Designing a minibinder against an RNA methyltransferase

The target is an RNA methyltransferase from a Deltaproteobacteria bacterium.

Target sequence: MKFFVALVHYPVYNRTGEVVATAITNLDVHDLARATLTYGGEAVFMVTPLERQRWLLERIIEHWQVGHGAQTHPNRKEALSRVLAVESLEEARSMVEELCGRPPLCIGTTARNRPRAVGYQELRQKMGSGGVYLILFGTGWGLTDETLDSCDLVLEPISGVGKYNHLSVRSAAAVILDRLFGRG

Starting minibinder: MDILEKMIEKLRKEPEEFKEFIKEKLGVLDYEFLTSPDITDEVLREMLKSYAFQFGEDAKEEFEEFLK

Predicted starting complex, target first:
């Protein structure tokens, strides 16, 4: 079994339900890269159509891979070796197919309830049989309905003890990856 | 001179004041990235543009206040 993570910056919802692009942040890049590496993921795609945002991400990666950061923070260098800039989810899917010889099964994540969402136990059992997976996380107020409809599966929302379900994407990714791939 | 160029000029003239602004507003990871000796003015400009893209008018007001 192999898995990849995509952090989608466009298309995503803002607070008022409009479709927007969001900014790539150092915090998201480092946290998702570390979480993905920790659970044995192959790569993290930072998805945005914005050329200057991808350029900036490449400068961040370069700094930690070969620049001053590589000399002072070897653990960050290792994590960021797994980060890739792409302009679309289609490019991410194509790269996975090239790397793995088959297209991934795409798994959407969302804080919203959706019909036919798969549970964690069912998804873990499916992944235990092998395969290649691409797990999508949305920045802002989440993946659009159109993006979720294009996924092969949509994972049920994270639930706690009450109604509150507004984790940051970094926290949501860590929880989801641990529930799917952690030993607990 | 536009506000981004004034911010870059401030870095060159008063680097410690600028570094504290970055640490306070963007955070420690951005501070460590932007204060490294291999960071160019172009990268700094794009980081400031990205921050303004993220926070809009609030970012512009913060830059203007810092430049006073």
């Amino acid at each position: 079994m192999k898995f990849f993570v995509a952090l989608v910056h466009y298309p995503v919802y803002n607070r008022t339900g409009e479709v927007v692009a969001t900014a790539i942040t150092n915090l998201d890049v480092h946290d998702l890269a570390r979480a993905t590496l920790t659970y044995g993921g192959e790569a993290v795609f930072m998805v945005t159509p914005l050329e200057r945002q991808r350029w900036l991400l490449e400068r961040i990666i370069e700094h930690w891979q070969v620049g001053h950061g590589a000399q002072t923070h070897p653990n960050r260098k290792e994590a960021l070796s797994r980060v890739l800039a792409v302009e679309s989810l289609e490019e991410a899917r194509s790269m996975v197919e090239e790397l793995c010889g088959r297209p991934p099964l795409c798994i959407g994540t969302t804080a919203r309830n959706r019909p036919r969402a798969v549970g964690y136990q069912e998804l873990r059992q499916k992944m235990g049989s092998g395969g290649v997976y691409l797990i999508l996380f949305g920045t802002g107020w989440g993946l659009t309905d159109e993006t979720l409809d294009s996924c092969d599966l949509v994972l049920e929302p994270i639930s706690g003890v009450g109604k509150y379900n507004h984790l940051s994407v970094r926290s949501a990714a860590a929880v989801i990856l641990d529930r799917l791939f952690g030993r607990g | 001179m536009d506000i981004l160029e004034k911010m870059i000029e401030k870095l060159r003239k008063e680097p410690e004041e600028f570094k504290e602004f970055i640490k306070e507003k963007l955070g420690v990871l951005d501070y460590e990235f932007l204060t490294s000796p291999d960071i160019t003015d172009e990268v700094l400009r794009e980081m400031l543009k990205s921050y303004a893209f993220q926070f809009g008018e609030d970012a512009k007001e913060e830059f203007e206040e810092f430049l006073k």

All structures and binding changes here are computed, reflecting how each variant's interface is predicted to fare rather than anything measured.

What does Glu42→Asp do to the starting binder? Computed binding goes down. Glu42, in the binder's fourth helix, forms a salt bridge with the target's Arg52 and packs against its Trp55. Aspartate keeps the negative charge but is one methylene shorter, and it loses the bridge and only grazes Trp55. The position seems to need reach as well as charge. The starting design remains the template, meaning the best design so far and the one on which the next is built.

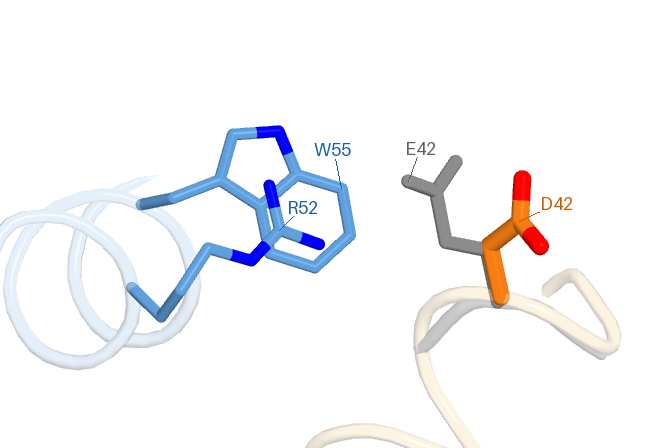
Glu42→Asp beside the target's Arg52 and Trp55, with the old side chain in gray, the new one in orange and target residues in blue. In every panel, a dashed line is a polar contact in that particular model; the discussion ignores those that don't recur across predictions.

How does Gln54→Ser, farther along the same helix, compare with the template? It underperforms in silico. The binder's Gln54 lightly brushes Ala23 and Thr25 in a target loop, whereas the much shorter serine retains only a faint contact with Ala23. A side chain long enough to approach Thr25 may be useful, although such a small change in contacts is a thin explanation. Gln54 stays.

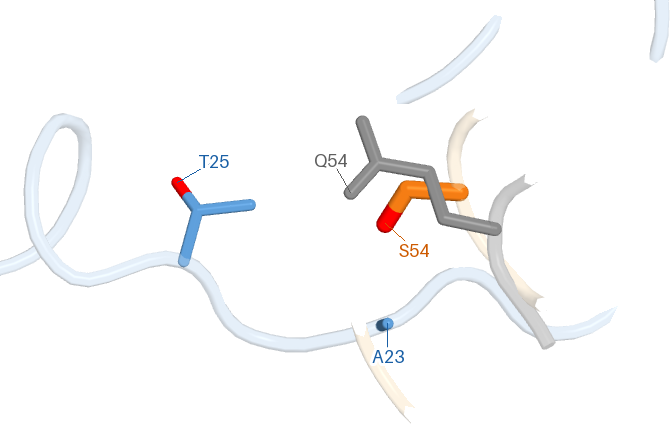
Gln54→Ser next to the target's Ala23 and Thr25.

What happens with Glu42→Trp? Predicted affinity decreases sharply. The variant cannot be placed on the target with confidence, so there are no new contacts to read. Tryptophan has no charge to pair with the target's Arg52, and its bulky ring may fit poorly where glutamate lay against Trp55. Together with the aspartate result, this suggests that position 42 suits a long, flexible acid. The template is unchanged.

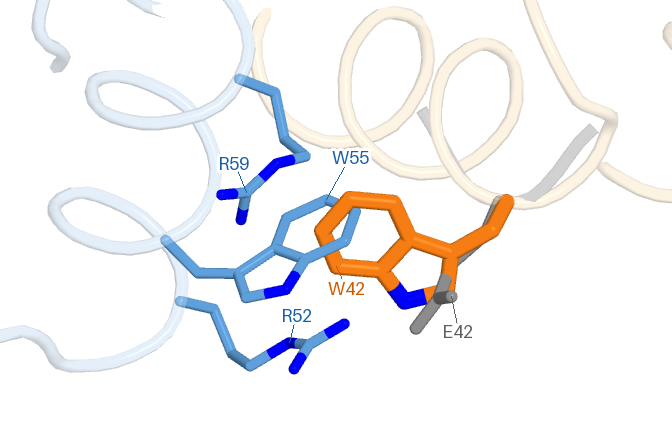
Glu42→Trp laid onto the template's pose, with the target's Arg52, Trp55 and Arg59.

Does Gln54→Arg change the picture at position 54? Computed binding stays about the same. Arginine packs against the target's Ala23 and Thr25, which glutamine only skims, and the binder's Asp30 adds packing against the target's Asn26. These extra contacts bring no clear benefit. Given the serine result, the position appears to accept a long polar side chain, charged or neutral, more readily than a short one. The template keeps glutamine.

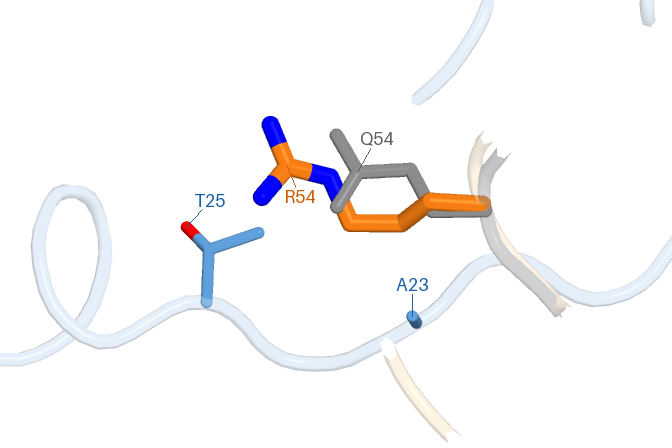
Gln54→Arg alongside the target's Ala23 and Thr25.

And Phe53→Leu, one residue earlier in the binder? Predicted affinity is essentially unchanged. The phenylalanine ring rests on the target's Ala21, Thr22, Ala23 and Leu50. Leucine holds on to Thr22 and Ala23, gives up the other two and picks up the target's Gln53. Elsewhere, the binder's Asp30 gains packing on the target's Asn26, while the binder's Asp38 loses its hydrogen bond to the target's His63. This largely nonpolar patch seems content with either hydrophobic side chain, and the substitution is not carried forward.

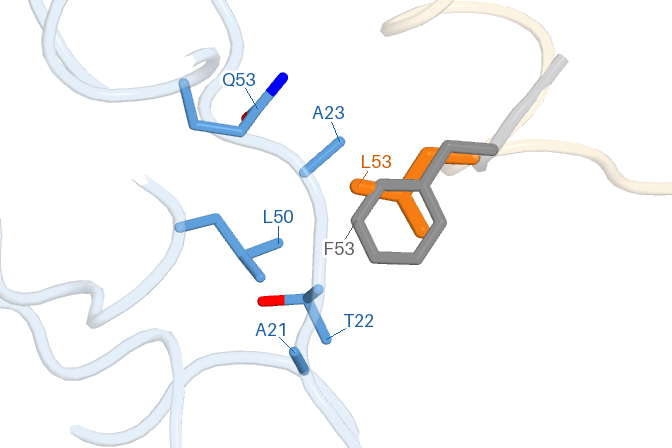
Phe53→Leu among the target's Ala21, Thr22, Ala23, Leu50 and Gln53.

What comes of Ile8→Leu in the binder's first helix? The design outperforms the template in silico. Neither residue makes a steady contact with the target, so the effect is presumably indirect. Leucine generally suits a helix better than the beta-branched isoleucine and may settle the fold differently.

The interface does shift. The binder's Asp30, Met47 and Phe53 gain packing on the target's Asn26, Ile60 and Gln53, respectively. Meanwhile, the binder's Glu32 loses its salt bridge to the target's Arg76, and Phe33 loses its packing on the target's Arg59. This mixed exchange does not clearly account for the result. The Leu8 design becomes the template.

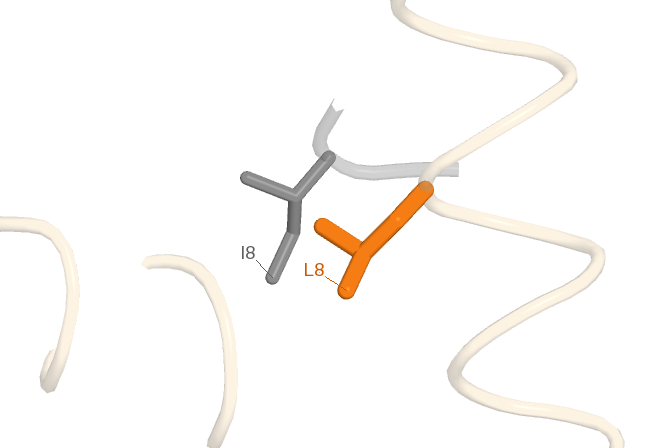
Ile8→Leu, with no target residue near enough to be drawn.

How do Leu29→Glu and Ala59→Gly fare together? The pair is predicted to stabilize the complex. In the template, Leu29 of the binder's third helix packs against the target's Asn26, His30, Trp64 and Arg76. Glutamate keeps the His30 contact and forms a salt bridge with the target's Arg34. The binder's Glu32 also regains its bridge to Arg76, though Met47 loses its packing on the target's Leu56 and Ile60. Binder position 59 lies in a loop and has no steady target contact as either alanine or glycine.

An acid is a plausible match for a patch with two arginines, but the substitutions arrive together, so neither can take the credit alone. Both enter the template.

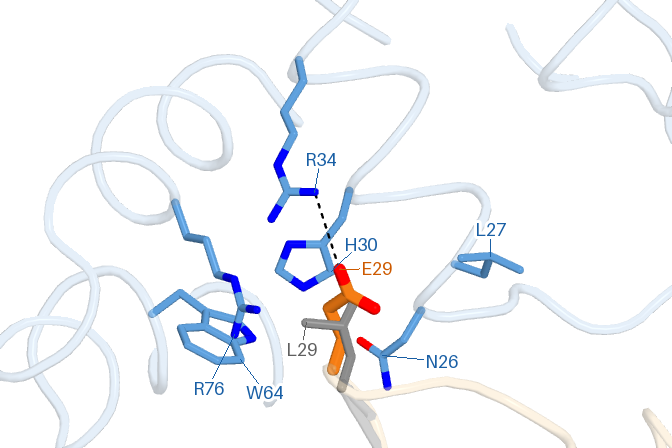
Leu29→Glu with the target's Asn26, His30, Arg34, Trp64 and Arg76.

What is the effect of Glu46→Asp in the binder's fourth helix? Predicted affinity decreases. Glu46 packs against the target's Arg52 and Trp55 and forms a salt bridge with Arg52. Aspartate preserves the bridge and the Trp55 contact but no longer packs on the arginine. The binder's Glu29 gains packing on the target's Asn26 and a bridge to Arg76, without rescuing the design. Glutamate's extra methylene probably gives a closer fit, and aspartate is also less favorable in a helix. Glu46 is retained.

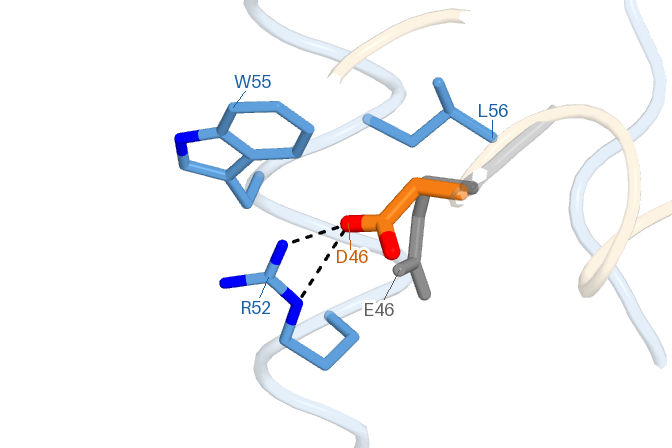
Glu46→Asp near the target's Arg52, Trp55 and Leu56.

Where does Glu29→Asp leave the binder? Computed binding goes down. Glu29 packs on the target's His30 and bridges to Arg34. Aspartate packs on Asn26, His30 and Trp64, but takes Arg76 as its salt bridge partner instead. The binder's Glu32 loses its own bridge to Arg76, while Phe33 regains packing on the target's Arg59. A reasonable reading is that the shorter acid falls short of Arg34 and competes with Glu32, leaving one arginine paired where there were two. The template keeps Glu29.

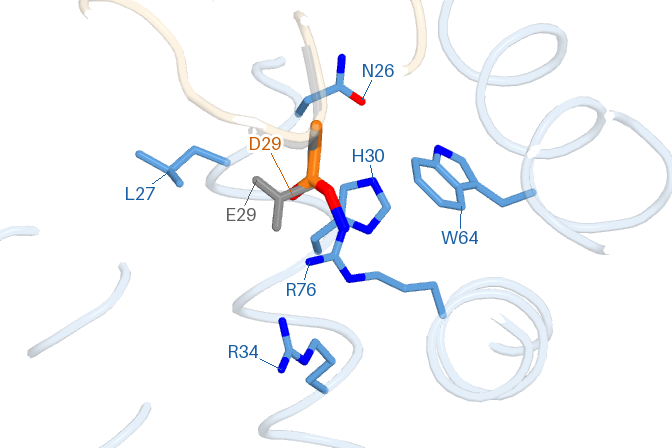
Glu29→Asp with the target's Asn26, His30, Arg34, Trp64 and Arg76.

What follows from combining Leu26→Thr with Glu29→Phe? The combination is predicted to destabilize the complex severely, and no reliable binding arrangement emerges. Leu26, in the binder's second helix, has only a glancing contact with the target's Leu27, and a smaller, polar threonine could disturb the binder's own packing. Phenylalanine at position 29 removes the charge that pairs with the target's Arg34 and adds a rigid ring beside His30. Either substitution or both could be responsible, and neither is kept.

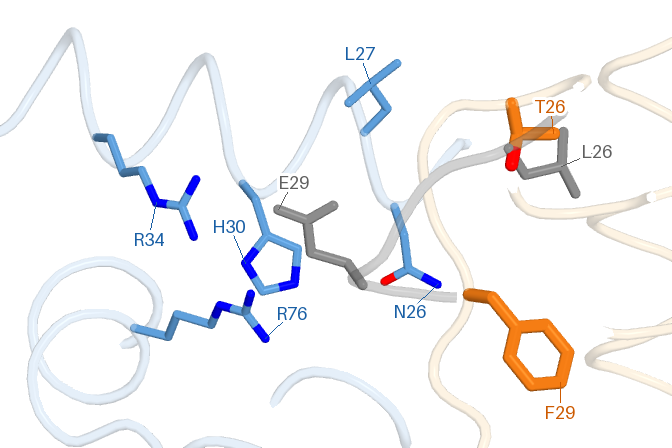
Glu29→Phe and Leu26→Thr laid onto the template's pose, with the target's Asn26, Leu27, His30, Arg34 and Arg76.

How does the binder respond to Asp30→Thr in its third helix? The design underperforms in silico. Asp30 both packs against the target's Asn26 and hydrogen bonds to it, whereas threonine keeps only the packing. A carboxylate is a good acceptor for an asparagine amide, and threonine's hydroxyl apparently does not stand in for it here. The lost hydrogen bond is the likely cost, and Asp30 stays.

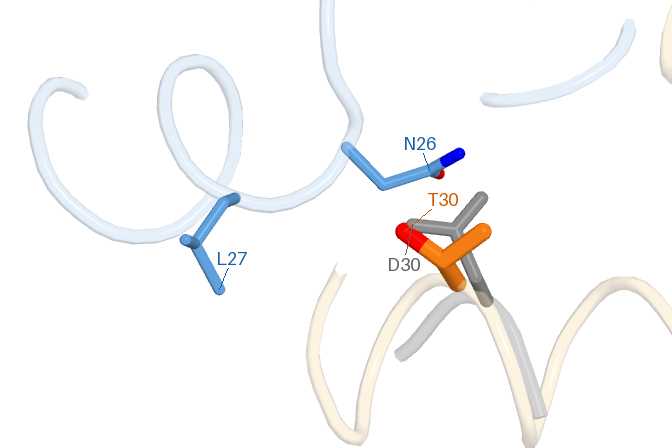
Asp30→Thr beside the target's Asn26 and Leu27.

What about Lys19→Tyr in the binder's second helix? Predicted affinity increases. Neither lysine nor tyrosine touches the target steadily, but contacts appear along the binder's fourth helix. Met47 again packs on the target's Leu56, and Glu57 packs on the target's Thr22 and hydrogen bonds to the backbone of Ala23. The tyrosine may adjust how the binder's helices sit together, though the contacts do not show how the effect travels. Tyr19 joins the template.

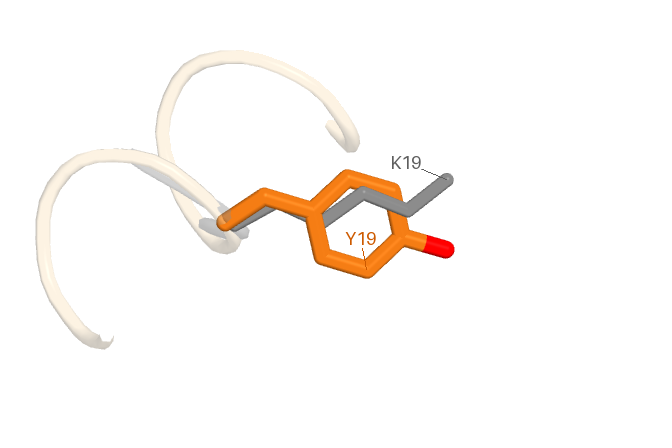
Lys19→Tyr, with no target residue close enough to appear.

How does Met47→Leu play out in the fourth helix? Computed binding goes up. Both side chains pack against the target's Leu56, so the contacts alone do not explain the difference. Leucine is similarly hydrophobic but less flexible than methionine, and it may give up less freedom when it settles on this nonpolar spot. This design is the new template.

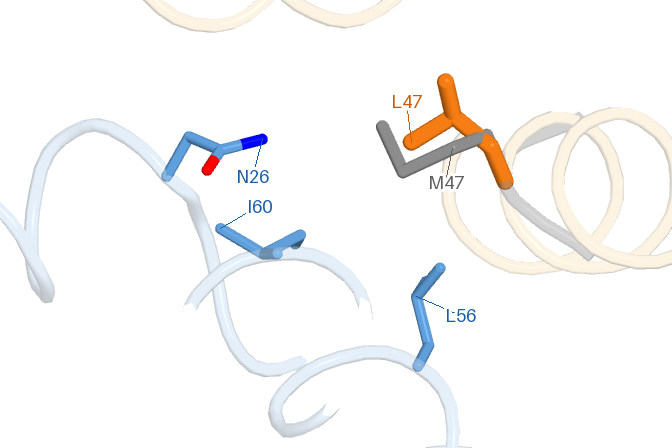
Met47→Leu with the target's Asn26, Leu56 and Ile60.

What does Glu46→Asp do now that the template carries Tyr19 and Leu47? It is again predicted to destabilize the complex. As before, aspartate keeps the salt bridge to the target's Arg52 and the packing on Trp55, but loses the packing on Arg52. This time the binder's Glu29 also loses its bridge to the target's Arg34. The same local loss in two backgrounds supports the idea that length matters at position 46, and glutamate remains.

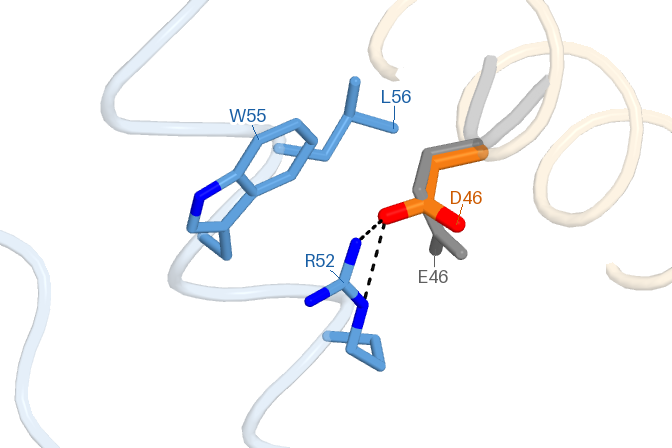
Glu46→Asp in the updated template, near the target's Arg52, Trp55 and Leu56.

What results from pairing Glu32→Asp with Glu46→Arg? Predicted affinity decreases steeply, and the binder's position on the target becomes uncertain. In the template, Glu32 of the third helix bridges to the target's Arg76, and Glu46 to its Arg52. Aspartate may be too short to maintain the first bridge, while arginine would put a positive charge against another at the second. Repulsion is a plausible cause, but the two substitutions are not tested separately. Both are dropped.

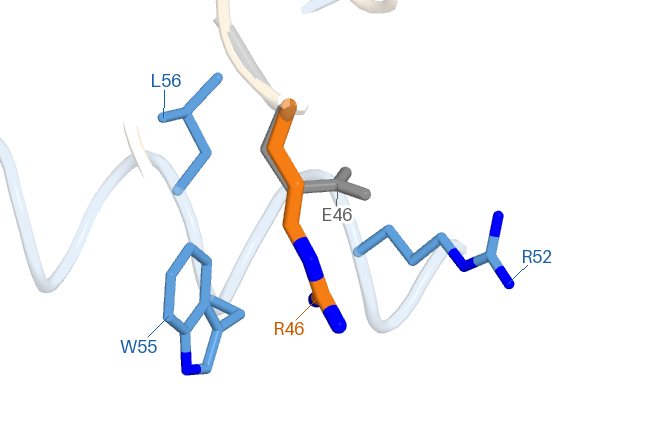
Glu46→Arg with the target's Arg52, Trp55 and Leu56.

Which design is best overall? It is the one carrying Ile8→Leu, Lys19→Tyr, Leu29→Glu, Met47→Leu and Ala59→Gly. It outperforms the starting binder in silico by a wide margin, and its interface is predicted with confidence.

Final minibinder: MDILEKMLEKLRKEPEEFYEFIKEKLGVEDYEFLTSPDITDEVLRELLKSYAFQFGEDGKEEFEEFLK

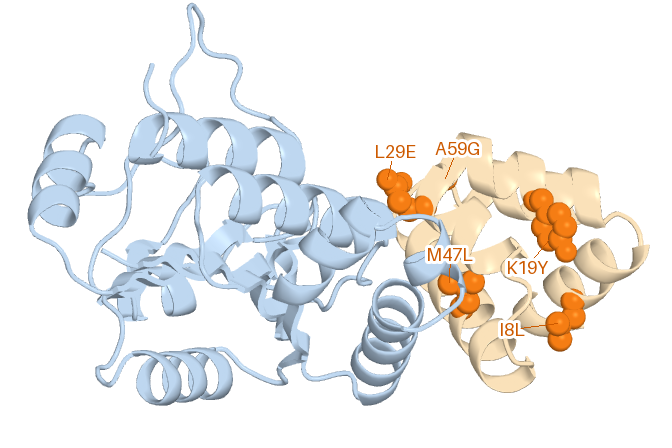
The final complex, with the target in pale blue, the binder in pale orange and the side chains that differ from the start as orange spheres.

So what does this target want from a binder? The predictions favor long acidic side chains facing its arginines: Glu42 and Glu46 at Arg52 and Trp55, and Glu29 at Arg34. Glu32 pairs with Arg76, though it is never varied alone, and Asp30 supplies a hydrogen bond to the target's Asn26.

They also favor leucine over methionine at binder position 47, against the target's Leu56. Phenylalanine or leucine serves at binder position 53, and glutamine or arginine at 54, both facing the target loop around Ala23. Away from the interface, Leu8 and Tyr19 each raise computed binding.

Other binder contacts are present but untested. Phe33 packs on the target's Arg59, Ile60 and His63, and Val43 on its Trp55 and Arg59. Pro37 and Asp38 meet the target's His68, with Asp38 also bonding to His63, while Ser50 and Glu57 hydrogen bond to the target's Gln53 and Ala23 backbone, respectively.

The predictions argue against aspartate at binder positions 29, 42 and 46, threonine at 30, serine at 54 and, most strongly, tryptophan at 42. They also disfavor the pairs Thr26 with Phe29 and Asp32 with Arg46, each of which removes an acid facing a target arginine.